Designing a nanobody against a VapC family toxin

The target is a bacterial VapC family toxin from a type II toxin-antitoxin system: MIVFDTDHVNILQIGRGEQFAALMSRMENSVDRHFTTTIITVEEHMRGWLASIRRAKTTSQQIAPYSQLTNLVHFFQGWQLLPFDVEAAERFNDLRRSRIRVGTQDLKIASIALTHDALLITANERDFERVPGLQIEDWRWAT

The starting nanobody, numbered sequentially along its chain: QVQLVESGGGLVQPGRSLRLSCAASGYTLSYYFNAWYRQAPGKQRELVASINANGNINYADSVKGRFTISRDNGKNTVYLQMNSLKPEDTAVYYCNVGLLRYWGQGTQVTVSS

Predicted starting complex, target first:
Amino acid sequence: MIVFDTDHVNILQIGRGEQFAALMSRMENSVDRHFTTTIITVEEHMRGWLASIRRAKTTSQQIAPYSQLTNLVHFFQGWQLLPFDVEAAERFNDLRRSRIRVGTQDLKIASIALTHDALLITANERDFERVPGLQIEDWRWAT
Amino acid sequence: QVQLVESGGGLVQPGRSLRLSCAASGYTLSYYFNAWYRQAPGKQRELVASINANGNINYADSVKGRFTISRDNGKNTVYLQMNSLKPEDTAVYYCNVGLLRYWGQGTQVTVSS
Repeated sequence: MIVFDTDHVNILQIGRGEQFAALMSRMENSVDRHFTTTIITVEEHMRGWLASIRRAKTTSQQIAPYSQLTNLVHFFQGWQLLPFDVEAAERFNDLRRSRIRVGTQDLKIASIALTHDALLITANERDFERVPGLQIEDWRWAT
Repeated sequence: QVQLVESGGGLVQPGRSLRLSCAASGYTLSYYFNAWYRQAPGKQRELVASINANGNINYADSVKGRFTISRDNGKNTVYLQMNSLKPEDTAVYYCNVGLLRYWGQGTQVTVSS
């Protein structure tokens, strides 16, 4: 099982450039074809647009952020989304008790990936290396 | 259920043009990532061109300036215009929707003198 972090999901959403081409090549050549992301990544993508709707002073200012939410829903429709369930929450609490210095959202992503014994694909190797037992790779570069 | 039907393949001489079409049913193509892939005999399938929901386009270096991807939302169809065809473009061409999720059956393109 492969889990894409938010940074890699962003590259796929943009859909062009050298990092997109490299990421697509790595996916095409991967033996493990079980590509997933997490509900935490969905939350992170939604947060900015929900804030924009709340800040809007006019109905017309709401059109763009609602359009972006619509596009986001369609984008994630094709994904297997991994939940933050009881097992993930228990791993999250264990990692926090071990005083792992990783941001709360990243620690949730790591906990989900550990629950599934998944390979996490991320641009943030430095932070995720601190998580015991987590397998990580960066797919922004051609092999 | 998504169905993708490719058409427009054939045998052509080097330097000629072909236009591939991928008609979709069951999904609105403009909401999703759309791509053309190709697979030559004995080779791995490779990305040729893509267009996402926002209209962002990507091309393989080997086809830049010769191939053009486009989408007609009214016909729910994605196209690949292939100009200045070379023998190296000989492959089965596949339509893809949803980042490797849905595939057509493929259409053969053969470029030979």

The structures and binding effects described here, however plausible, are computed rather than measured.

1. Problem: In the binder, Tyr31 rests on target His74, Asn58 on Arg16 and Phe20, Leu99 on Leu12, Met24 and Phe75, and Arg101 on Gly78. What do Tyr31Asn, Asn58Tyr, Leu99Ile and Arg101Pro together do to binding? Solution: Predicted binding suffers, so the starting design stays. The candidate has no reliable pose, and the contacts cannot tell us which substitution is responsible.

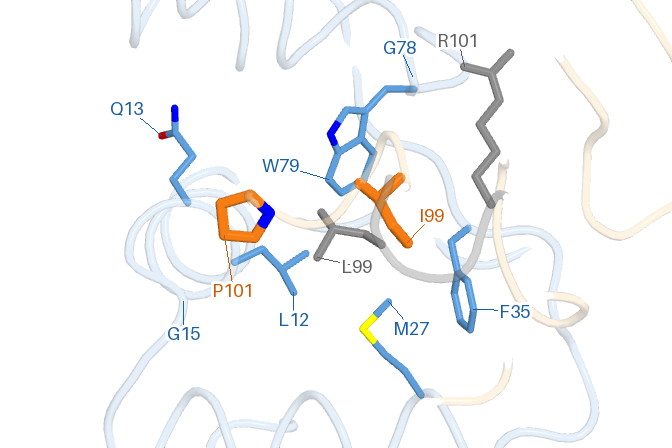
Leu99Ile and Arg101Pro, with old side chains in gray, new ones in orange and target residues, including Leu12, Gly78 and Trp79, in blue. Dashes in these pictures mark polar contacts in a single prediction; the text follows the consensus of the predictions, so the two can differ.

2. Problem: Binder Phe33 in CDR1 lies against target Phe20 and Met24, while Tyr31, Leu99 and Arg101 have the partners just described. True or false: Tyr31Phe, Phe33Tyr, Leu99Met and Arg101Gln make a weaker binder? Solution: True, it is predicted to be far weaker and is dropped. No dependable pose emerges. A hydroxyl at position 33 may sit poorly among greasy neighbours, but that change is not tested alone.

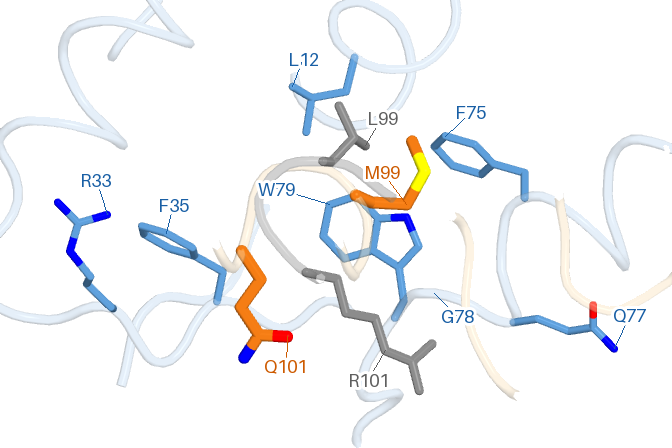
Leu99Met and Arg101Gln near target Leu12, Phe75, Gly78 and Trp79.

3. Problem: Binder Asn52 in CDR2 hydrogen bonds to the backbone of target Gln13 and Ile14. Should Asn52Leu bind worse than the best design so far? Solution: Yes, it is expected to bind worse, so Asn52 stays. The candidate's placement is uncertain. Leucine is about the size of asparagine but lacks its amide, so lost hydrogen bonds are the likely cause.

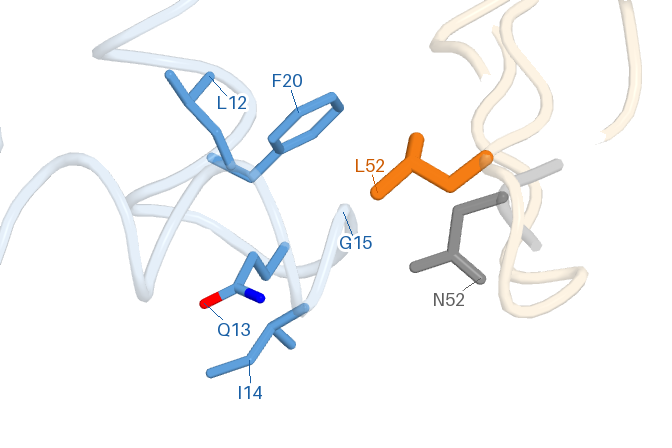
Asn52Leu beside target Gln13, Ile14 and Gly15.

4. Problem: Binder Tyr31 and Tyr32 lean on target His74, and Tyr32 hydrogen bonds to Gln77. Binder Asn54 hydrogen bonds to target Asn71, and Leu100 contacts Met24, Met27 and Glu28. True or false: a candidate with Tyr31Arg, Tyr32Phe, Asn54Ile and Leu100Phe binds less tightly? Solution: False, it is predicted to bind more tightly and becomes the best design so far. Arg31 only grazes the target, Phe32 meets target Gly78, Ile54 rests on Asn71, and Phe100 keeps the leucine's partners. Both hydrogen bonds disappear, as does binder Leu99's contact with target Leu12. The larger ring at position 100 may fill the methionine-lined surface better, though no single substitution can take the credit.

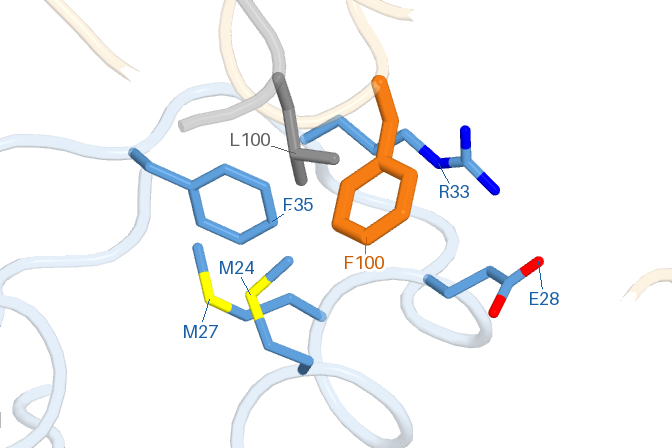
Leu100Phe beside target Met24, Met27 and Glu28.

5. Problem: Binder Gly98 in CDR3 makes no lasting contact with the target. How does Gly98Met stack up against the best design so far? Solution: It comes out ahead on predicted binding and is carried forward. Met98 reaches target Gly78, and binder Leu99 regains target Leu12. The flexible side chain probably adds packing where glycine offers none, and may help seat the loop.

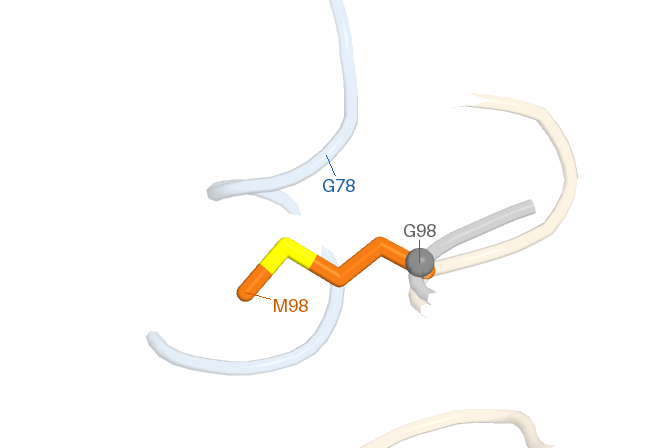
Gly98Met near target Gly78, with the earlier binder superimposed on the candidate's pose.

6. Problem: Binder Asn52 holds the backbone of target Gln13 and Ile14, Leu99 now touches Leu12, Met24 and Trp79, and Arg101 touches Gly78. Do Asn52Phe, Leu99Val and Arg101Gln leave binding intact? Solution: No, they severely impair modelled binding and are discarded. Without a trustworthy pose the cause is an inference: phenylalanine cannot replace the amide's hydrogen bonds, and valine may be too short for the hydrophobic patch.

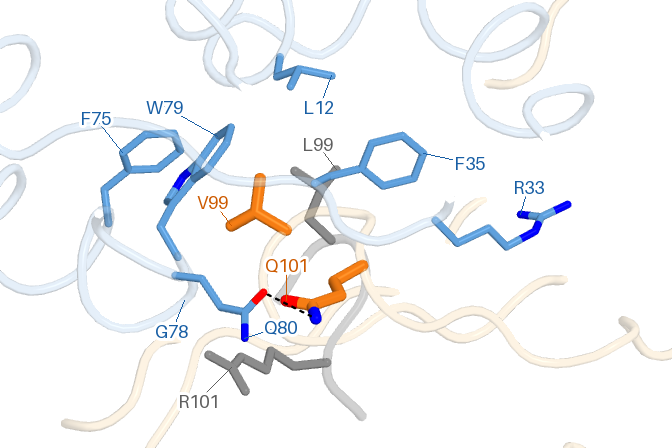
Leu99Val and Arg101Gln near target Leu12, Phe75, Gly78 and Trp79.

7. Problem: Binder Met98 sits against target Gly78. What is the effect of Met98Leu? Solution: It is strongly unfavourable for predicted binding, so Met98 stays. Leu98 still touches Gly78, but binder Phe100 loses target Trp79. Leucine's shape may nudge the loop, although the contacts do not fully explain so large a drop.

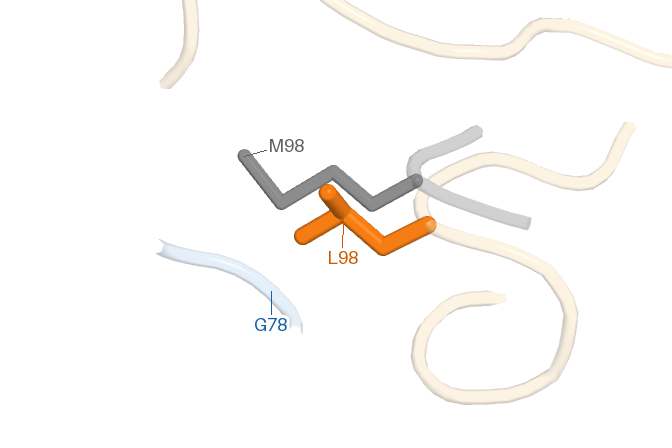
Met98Leu beside target Gly78.

8. Problem: Binder Ser50 brushes target Gly15 and Phe20, Asn56 hydrogen bonds to the Ile14 backbone and rests on Arg16, and Arg101 meets Gly78. True or false: Ser50Gly, Asn56Ile and Arg101Asn weaken the binder? Solution: True, computed binding is far weaker, and none is kept. The candidate cannot be placed reliably. Losing the Asn56 hydrogen bond is one plausible cause, and a shorter side chain at position 101 is another.

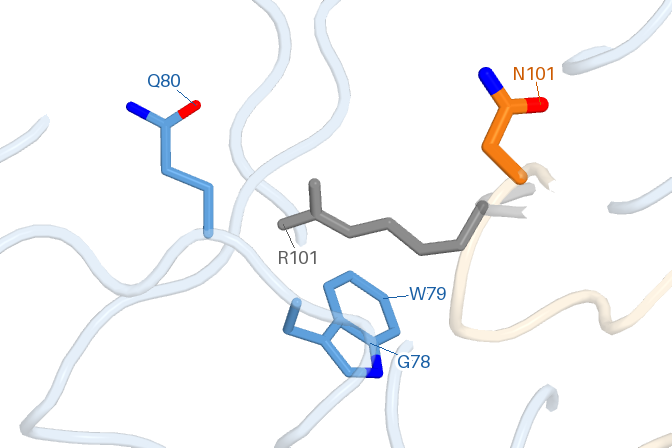
Arg101Asn near target Gly78, Trp79 and Gln80, with the candidate superimposed on the earlier pose.

9. Problem: Binder Ile57 in CDR2 only skims target Gly15 and Arg16. Should Ile57Pro bind worse than the best design so far? Solution: Yes, it is predicted to bind far worse, so Ile57 stays. No clear pose is found. Proline removes a backbone NH and restricts the chain, which could distort the strand carrying the binder's contact residues Asn56 and Asn58.

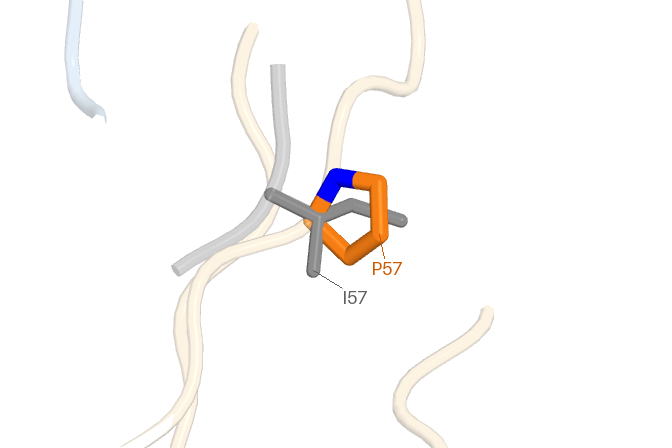
Ile57Pro with the candidate superimposed on the earlier pose and no target residue close enough to draw.

10. Problem: Binder Asn52 and Asn56 hydrogen bond to the target backbone around Ile14, Asn58 touches Phe20, and Phe100 now lies against Met27, Phe35 and Trp79. True or false: a candidate with Asn52Phe, Asn56Val, Asn58Thr and Phe100Leu binds less tightly? Solution: True, it is expected to bind far less tightly and is set aside. Its pose is unresolved. Removing the amides at 52 and 56 along with the ring at 100 probably weakens separate parts of the interface at once.

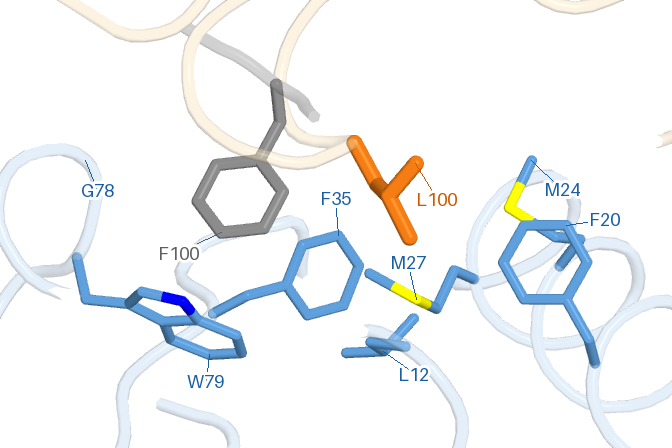
Phe100Leu near target Met24, Met27, Phe35 and Trp79.

11. Problem: Binder Ser50 lightly touches target Gly15 and Phe20, Ile54 grazes Gln13, and Ile57 skims Gly15 and Arg16. How does a candidate with Ser50Thr, Ile54Asp and Ile57Lys compare with the best design so far? Solution: It falls far behind on predicted binding and is dropped. It has no settled pose, and such faint original contacts do not explain the loss. The new charges or the added branch may disturb CDR2.

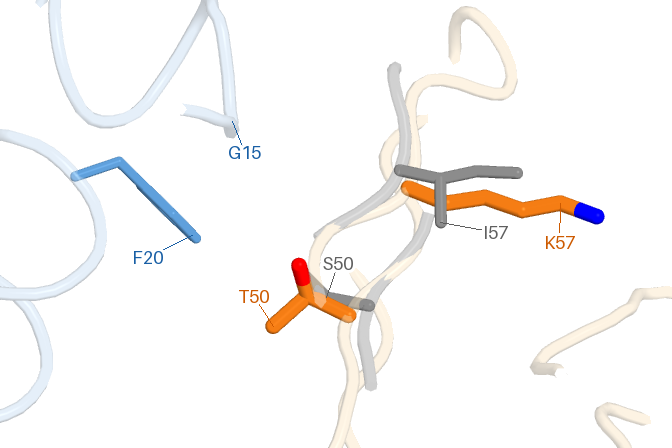
Ser50Thr and Ile57Lys near target Gly15 and Phe20.

12. Problem: Binder Asn58 contacts target Phe20, while Met98 and Arg101 both meet target Gly78. Do Asn58Tyr, Met98Asn and Arg101Ile leave binding intact? Solution: Yes, and they improve predicted binding, making this the best design so far. Tyr58 covers target Phe20 and Ala21, Asn98 hydrogen bonds to the Gln77 backbone, and Ile101 reaches Trp79 as well as Gly78. Broader nonpolar packing and the new hydrogen bond probably help, but their contributions cannot be separated. Asn58Tyr also appears in the first candidate, so it does not guarantee a gain.

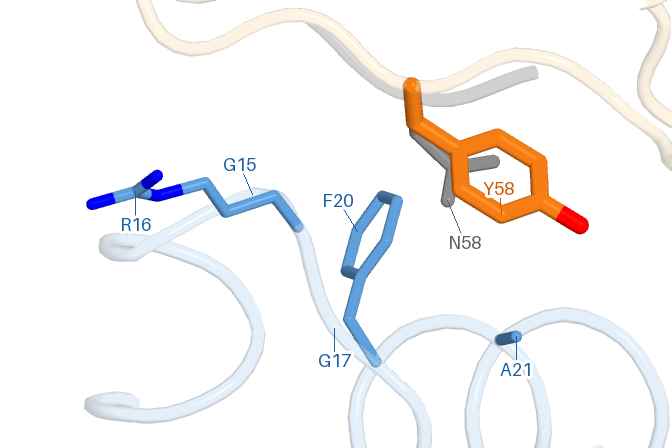
Asn58Tyr beside target Arg16, Phe20 and Ala21.

13. Problem: Binder Arg31 now rests on target His74, Asn52 bonds to the Gln13 and Ile14 backbone, and Ile101 covers Gly78 and Trp79. How do Arg31Glu, Asn52Asp and Ile101Asn affect binding? Solution: Modelled binding suffers greatly, and none is carried forward. No credible pose results. Aspartate resembles asparagine in shape but lacks its hydrogen bond donor, and a polar residue at 101 may suit the tryptophan poorly. Either could contribute, as could the charge reversal at 31.

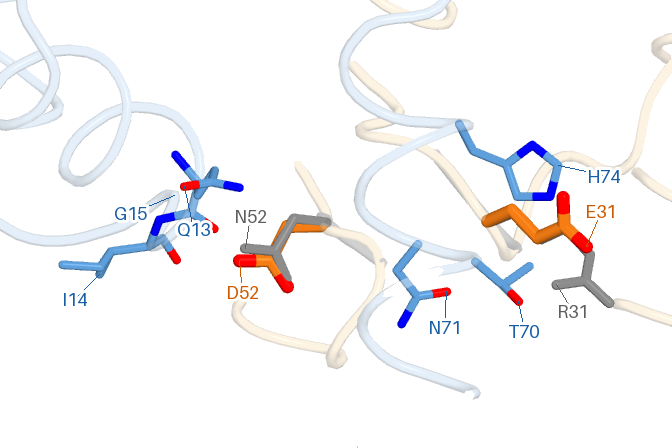
Asn52Asp and Arg31Glu near target Gln13, Ile14 and His74, with the candidate superimposed on the earlier pose.

14. Problem: Binder Phe100 nestles against target Met27, Phe35 and Trp79. True or false: Phe100Tyr makes a weaker binder? Solution: True, it is predicted to be far weaker, so Phe100 stays. Tyr100 keeps Met27 and Phe35 and gains Glu28, hydrogen bonding to both its side chain and backbone, but loses Trp79. The new bonds may not repay the cost of stripping water from polar groups and giving up an aromatic contact.

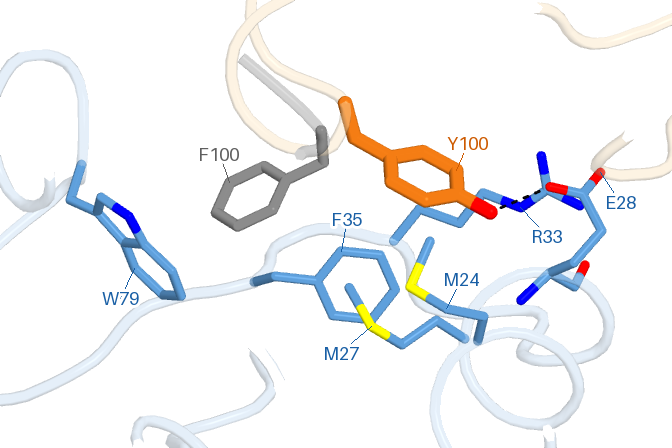
Phe100Tyr among target Met27, Glu28, Phe35 and Trp79.

15. Problem: Binder Tyr58 lies across target Phe20 and Ala21. Should Tyr58Arg bind worse than the best design so far? Solution: Yes, its computed binding is far worse, so Tyr58 stays. The pose becomes uncertain. Arginine gives up the ring and may bring an unwelcome positive charge near target Arg16, which neither tyrosine nor asparagine does.

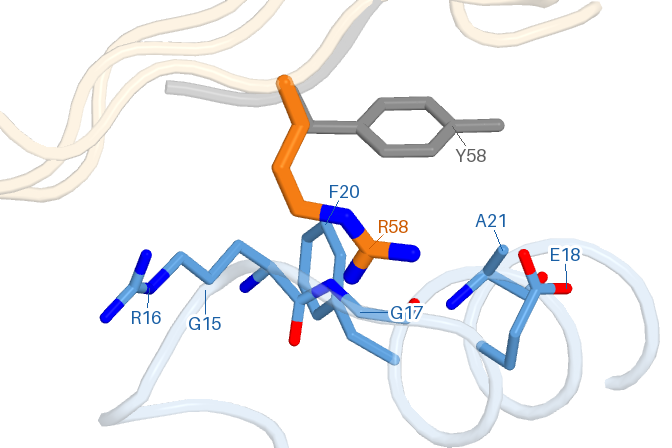
Tyr58Arg near target Arg16, Phe20 and Ala21, with the candidate superimposed on the earlier pose.

The overall best is candidate 12, which has a confidently modelled interface and is predicted to bind far better than the start. It carries Tyr31Arg, Tyr32Phe, Asn54Ile, Asn58Tyr, Gly98Asn, Leu100Phe and Arg101Ile.

Its sequence: QVQLVESGGGLVQPGRSLRLSCAASGYTLSRFFNAWYRQAPGKQRELVASINAIGNIYYADSVKGRFTISRDNGKNTVYLQMNSLKPEDTAVYYCNVNLFIYWGQGTQVTVSS

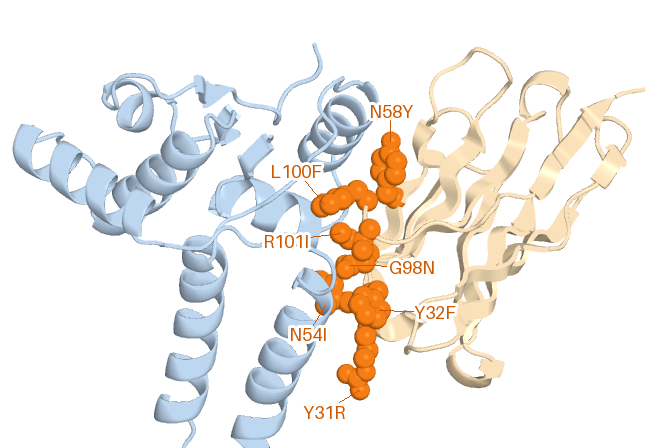
The final complex, with the target in pale blue, the binder in pale orange and side chains that differ from the start as orange spheres.

What does this target want from a binder? The predictions favor a hydrophobic CDR3: Leu99 against target Leu12, Met24 and Phe75, Phe100 against Met27, Phe35 and Trp79, and Ile101 against Gly78 and Trp79. Binder position 98 can contribute through methionine packing or, in the final combination, an asparagine bonded to the target backbone.

In CDR2, they favor neutral amides at 52 and 56 to hold the target backbone around Ile14, with Tyr58 joining binder Phe33 on target Phe20. Binder Arg31 and Phe32 cover target His74. The framework takes part too, though it is never varied: Leu47 meets target Phe20 and Met24, Tyr37 touches Glu28, and Arg45 forms a salt bridge with that glutamate.

The predictions argue against replacing Asn52, and against proline at 57, arginine at 58, leucine at 98 and tyrosine at 100. On this surface, even a conservative substitution that adds hydrogen bonds can cost a great deal of predicted binding.